# Designing an antibody Fv against the glycine-tRNA ligase beta subunit

The target is the glycine-tRNA ligase beta subunit of Candidatus Pelagibacter sp., possibly a single domain of it.

Target sequence: MNNTTDPGLFINDYEKYLYTKILEIRKYFTSVNRDENYEKSLNILASSKKEIFDFFDNVIVNHEDESIKKNRLELLQMLCKTFDNYINFSSIESL

Starting Fv, with heavy (H:) and light (L:) chains numbered sequentially and target residues left unprefixed below: VH: EVQLQQSGPELVQPGASVKISCKTSGYTFTEQVTHWVKQSHGKSLEWIGGILPLLGIISYKQSFKDKATLTVDKSSSTAYMELNSLTSEDSAVYYCATGKPAYWGQGTLVTVSA VL: DILLTQSPAILSVSPGERVSFSCRASQSVGKYLHWFQQRINGSPRLLIEYTSNSVSGIPSRFSGSGSGTDFTLTINSVESEDIADYYCQQVDSIIRTFGSGTKLEIK

Every structure and outcome here comes from a model's prediction, and none from an experiment.

## The helical face around K49, F53 and D57

Does H:I57->W + L:R96->D tend to improve or spoil predicted binding? It tends to spoil it badly, and the mutant has no reliable docked position. In the starting design, H:I57 of CDR-H2 nestles among K49, I52, F53 and F89, while L:R96 of CDR-L3 forms salt bridges with D54 and D57. Tryptophan may crowd the first site, and aspartate would turn attraction into repulsion at the second. Either could be responsible.

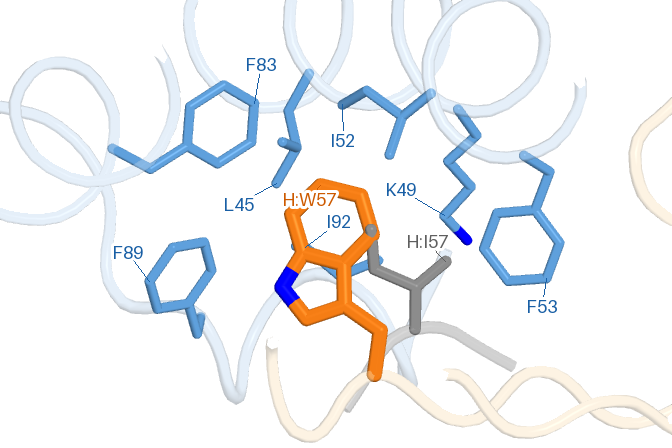
H:I57->W near K49, I52, F53 and F89, with the old side chain gray, the new one orange and target residues blue. Here and below, any dashes link polar atoms that lie close in one sampled model; some don't hold up in repeat predictions, and the text doesn't count them.

Does H:Q32->F + H:I57->A weaken or strengthen the modelled association? It weakens it greatly, again leaving the binder without a dependable placement. H:Q32 in CDR-H1 only grazes F56 and I60, so phenylalanine adds bulk at a marginal site. Alanine removes most of the side chain that meets I52 and F53, a plausible cost, though the pairing prevents assigning blame.

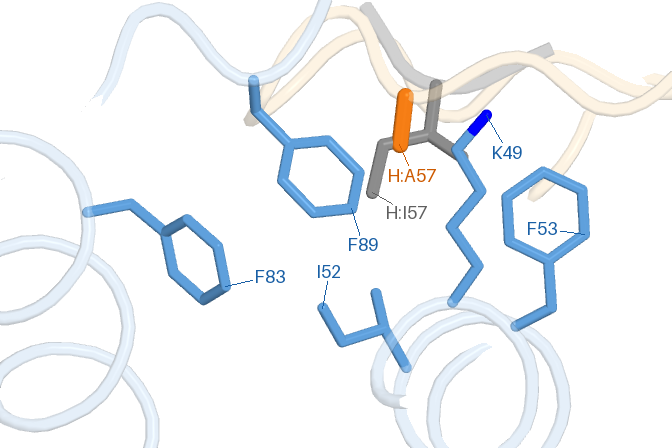
H:I57->A beside K49, I52, F53 and F89.

## The light-chain edge and the surroundings of F53

Would L:Y32->W be expected to help or hurt the interaction? Neither, really. This CDR-L1 tyrosine rests against Y14 and hydrogen-bonds to Y17. Tryptophan keeps the aromatic contact but loses the hydrogen bond, suggesting that the bond is dispensable or that the broader ring compensates. The starting design remains the best design so far.

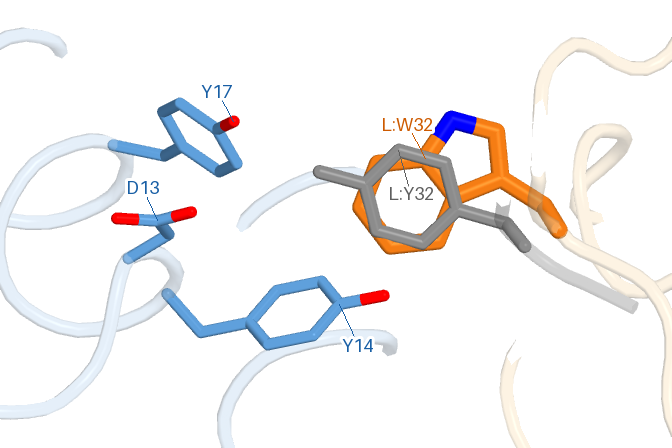
L:Y32->W with D13, Y14 and Y17.

Is H:I51->V predicted to improve on the best design so far? No, they are roughly equal, and isoleucine stays. Both side chains merely brush F53 from CDR-H2, so removing one carbon changes little that the target encounters.

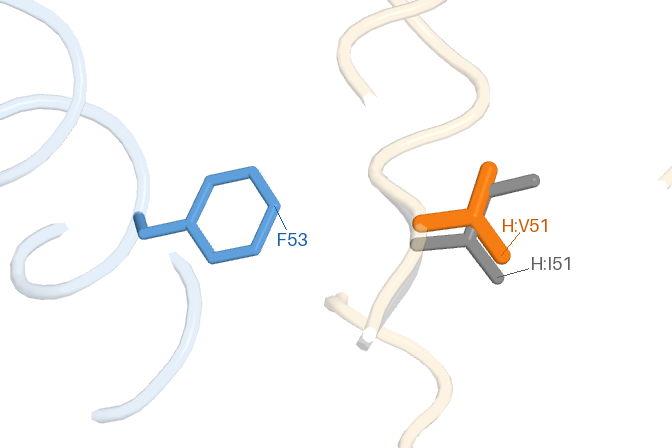
H:I51->V next to F53.

True or false: L:V91->D changes predicted binding very little. True. The CDR-L3 valine has at most a faint contact with D54. Aspartate skims K50, D54 and N58, and H:K100 gains a hydrogen bond to N58. The new charge finds no firm partner on the target, and the substitution is not kept.

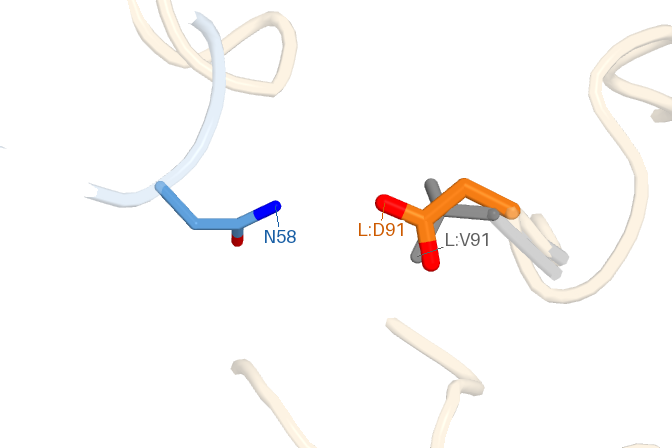
L:V91->D alongside N58.

Does H:V33->Y + H:I58->V tend to improve or spoil computed binding? It spoils it severely, and no trustworthy complex emerges. H:V33 in CDR-H1 lies against F53 and F56, where a tyrosine ring may not fit. H:I58 in CDR-H2 hydrogen-bonds to K49 through its backbone, which valine could in principle also do. Crowding at H:33 is the likelier explanation, but this mutant does not isolate it.

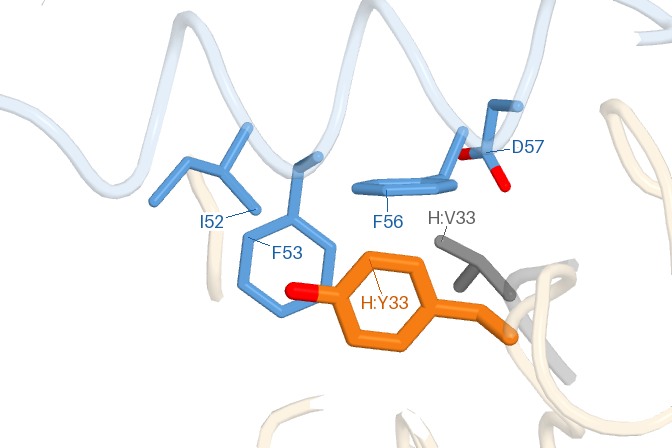
H:V33->Y among I52, F53, F56 and D57.

## The hydrophobic patch and its borders

Does H:L55->T weaken or strengthen the predicted association? It strengthens it, and the mutant becomes the best design so far. Leucine reaches from CDR-H2 to I52, L79 and F83, whereas the smaller, more polar threonine leans on F89. Giving up hydrophobic contact would ordinarily be a cost, so the contacts alone do not explain the gain.

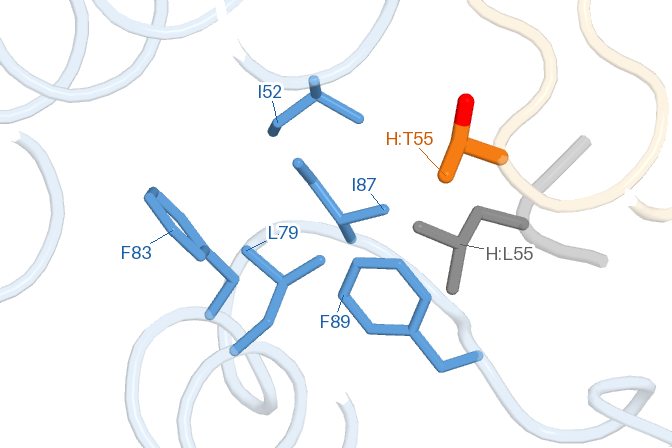
H:L55->T near I52, L79, F83 and F89.

Would H:E31->L + L:V91->I help or hurt the modelled interaction? They help, and both are carried forward. In CDR-H1, glutamate meets only F56, while leucine also reaches V61 and L76, a nonpolar patch that should suit an uncharged side chain. L:I91 lightly touches Y14 and N58, where valine has no lasting contact. The leucine offers the clearer rationale, but the credit belongs to the pair.

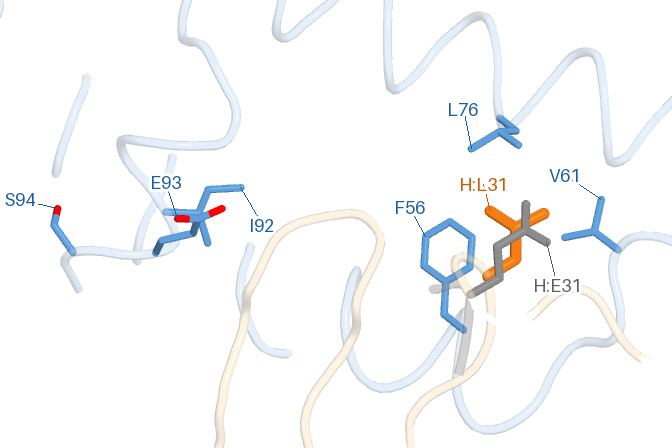
H:E31->L with F56, V61 and L76.

Is H:G99->K + L:I91->F a predicted improvement on the best design so far? No, it is a step backward. Lysine in CDR-H3 stays as marginal to D57 as glycine is and forms no salt bridge. Phenylalanine presses more fully against Y14 and N58 than isoleucine does. Added contact is evidently not enough; the ring's bulk or the loss of glycine's flexibility may be the cost.

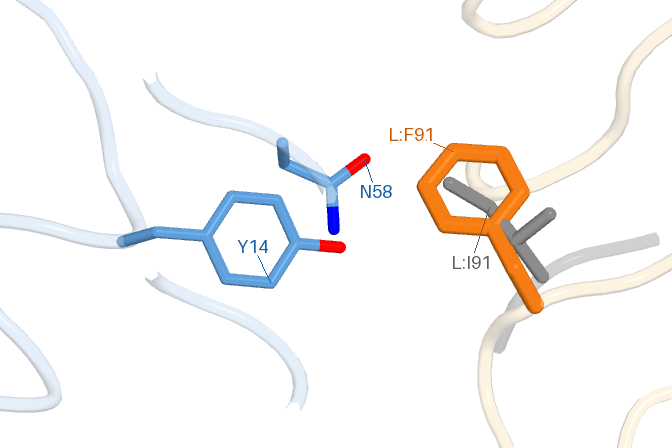
L:I91->F beside Y14 and N58.

True or false: L:I94->L makes little difference to expected binding. True, so isoleucine stays. Both isomers sit against K49, K50 and F53 from CDR-L3. Lysines have long hydrocarbon stems, and either branching pattern seems able to cover those stems and the neighboring ring.

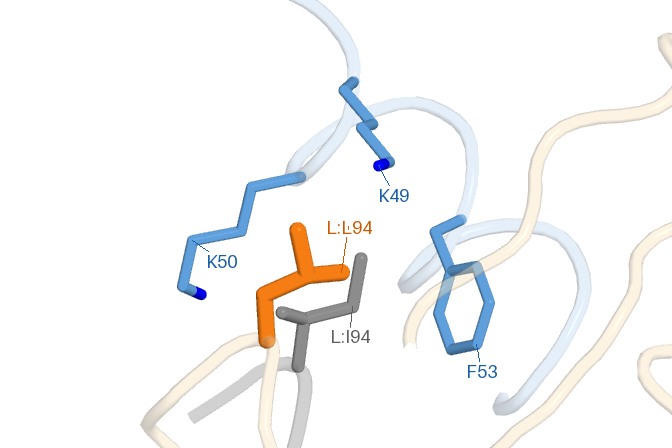
L:I94->L against K49, K50 and F53.

## The heavy-chain loops and L:94 around F53 and F56

Does H:L52->V tend to improve or spoil predicted binding? It tends to improve it, giving a new best design so far. Leucine in CDR-H2 contacts F56, while the shorter valine meets both F53 and F56. H:V33 gains a backbone-to-backbone hydrogen bond with F56, and H:T28 a hydrogen bond to N62, although H:I57 loses touch with F53. The smaller residue may let CDR-H1 settle closer to the target.

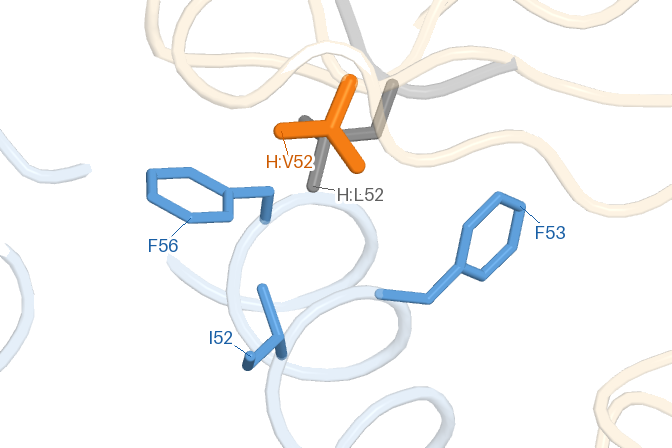
H:L52->V with I52, F53 and F56.

Does H:L54->V weaken or strengthen the computed association? It does neither, and leucine is retained. Both residues rest on F56, so this CDR-H2 position appears to accept either aliphatic length. The trimming that pays off at H:52 brings nothing comparable here.

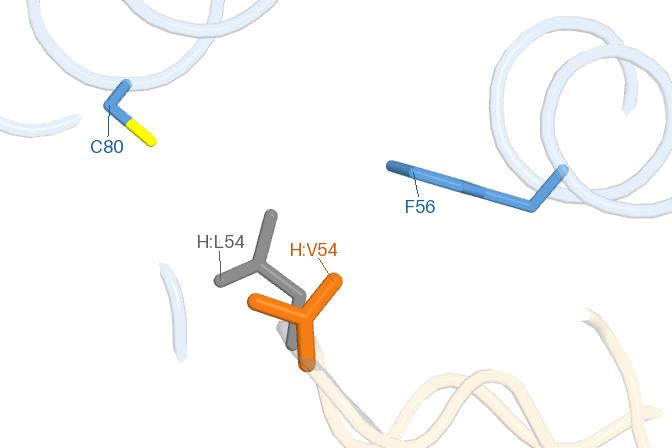
H:L54->V near F56 and C80.

Would H:I58->T + L:I94->A be expected to help or hurt? They hurt considerably. Threonine preserves the backbone hydrogen bond to K49 but gives up isoleucine's contact with E93. Alanine still meets K49 and K50 but falls short of F53. Elsewhere, H:L31 parts from F56, H:V33 loses its backbone bond to F56, and H:H35 leaves F53. The whole interface seems to shift, though neither substitution can be singled out.

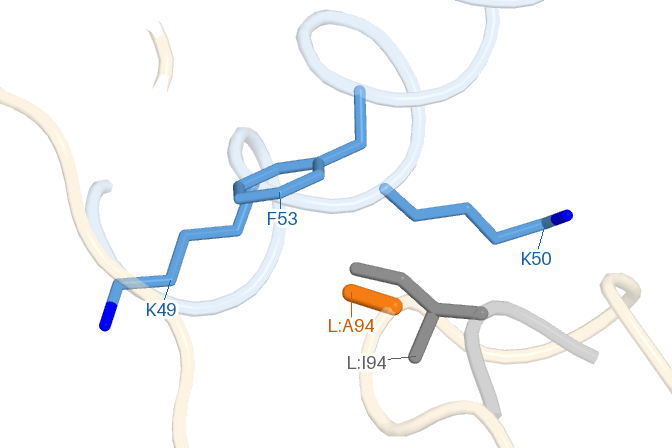
L:I94->A with K49, K50 and F53.

Is H:V33->W predicted to surpass the best design so far? No, it is a long step backward, with no credible bound arrangement. Valine fits against F53, F56 and D57 while its backbone bonds to F56. Tryptophan probably cannot be accommodated at such close range. Because this substitution comes alone, it supports the earlier suspicion about tyrosine here.

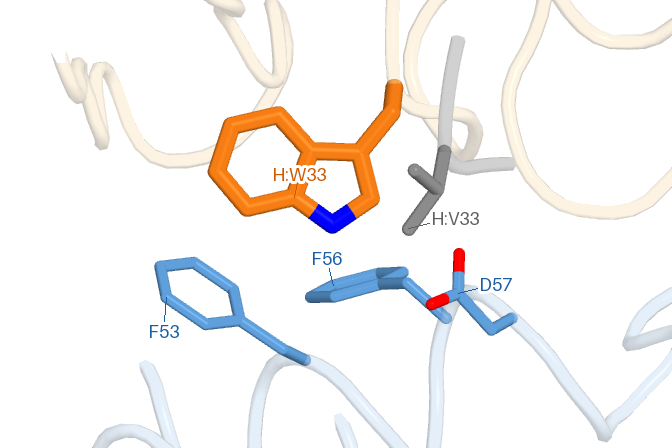
H:V33->W facing F53, F56 and D57.

True or false: H:T55->F changes modelled binding very little. True, and threonine stays. Phenylalanine keeps the F89 contact and extends to I52, F56, L79 and C80, yet gains nothing overall. Since a large ring matches threonine, the earlier advantage over leucine cannot simply reflect small size or polarity. Both residues reach F89, which may matter more.

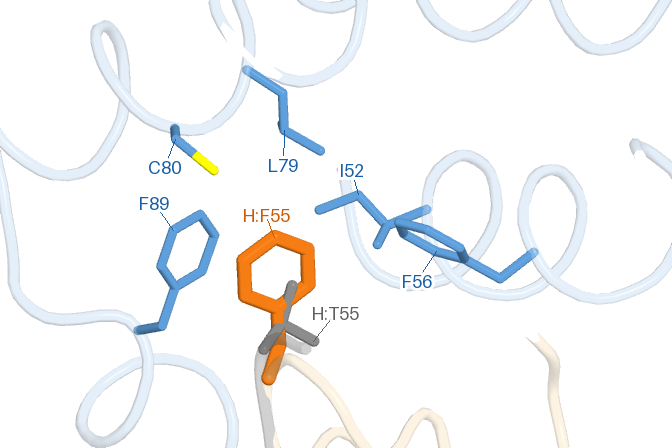
H:T55->F among I52, F56, L79, C80 and F89.

Does H:L31->I + H:S59->R tend to improve or spoil expected binding? It tends to spoil it. Isoleucine holds on to F56 and V61 but misses L76. Arginine in CDR-H2 keeps serine's contact with F53 while bringing a positive charge close to K49, and both the H:I57 contact and the H:I58 backbone bond with that lysine disappear. Repulsion, shorter reach or both could account for the decline.

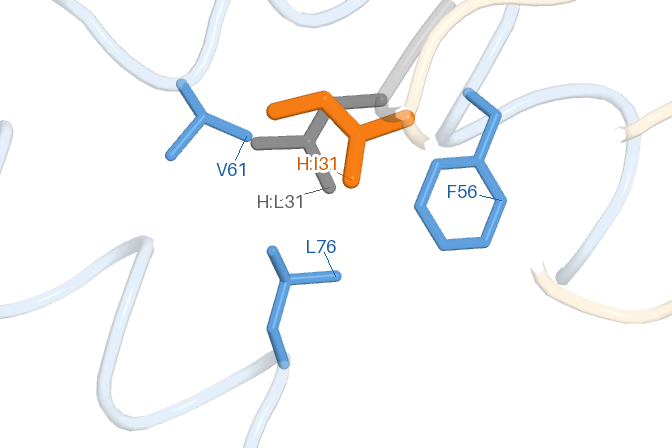
H:L31->I beside F56, V61 and L76.

Does H:G50->K weaken or strengthen the predicted association? It weakens it sharply. Glycine, at the start of CDR-H2, scarcely meets F53. Lysine lies against that ring, and H:I57 picks up F53 and F89, but H:L31 loses F56, H:V33 loses its backbone bond to F56, and H:H35 loses F53. The long side chain probably acts as a wedge, displacing CDR-H1.

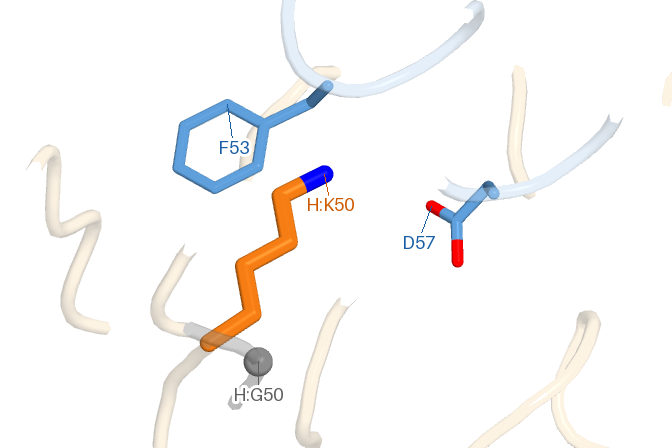
H:G50->K near F53 and D57.

## The interface as a whole

The overall best design carries H:E31->L + H:L52->V + H:L55->T + L:V91->I. It is predicted to bind far better than the starting Fv, and its interface is modelled with confidence.

Final sequence: VH: EVQLQQSGPELVQPGASVKISCKTSGYTFTLQVTHWVKQSHGKSLEWIGGIVPLTGIISYKQSFKDKATLTVDKSSSTAYMELNSLTSEDSAVYYCATGKPAYWGQGTLVTVSA VL: DILLTQSPAILSVSPGERVSFSCRASQSVGKYLHWFQQRINGSPRLLIEYTSNSVSGIPSRFSGSGSGTDFTLTINSVESEDIADYYCQQIDSIIRTFGSGTKLEIK

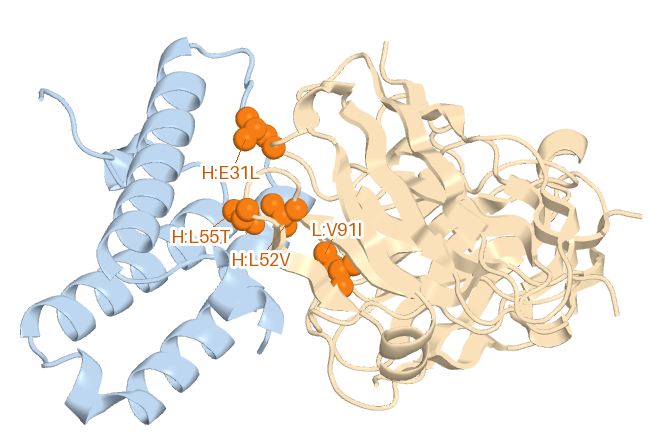
The whole final complex, with the target pale blue, the binder pale orange and side chains that differ from the start as orange spheres.

The predictions favor compact, nonpolar side chains around the target's F53 and F56. Valines at H:33 and H:52 meet both rings, and glycine at H:50 appears to leave the room CDR-H1 needs to make its backbone bond with F56. Leucine at H:31 extends the cover to V61 and L76. Isoleucine at H:57 lies against K49, I52 and I92, while isoleucine or leucine at L:94 spans K49, K50 and F53.

Around this core, the favored design pairs L:R96 with the acidic D54 and D57, and H:H35 and the H:K100 backbone also hydrogen-bond to D57. The backbones of H:I58 and L:D92 engage K49 and K50, while H:T28 and L:Y50 bond to N62 and N58. These polar contacts are features of the model whose individual worth remains untested.

The edges allow more choice: tyrosine or tryptophan at L:32, leucine or valine at H:54, and threonine or phenylalanine at H:55. The predictions argue most directly against tryptophan at H:33 and lysine at H:50, and probably against bulk at those sites in general. With less certainty, because the substitutions come in pairs, they discourage reversing the charge at L:96, placing arginine near K49, greatly resizing H:57 or shortening L:94. Above all, they favor a close fit around F53 and F56 over extra contact for its own sake.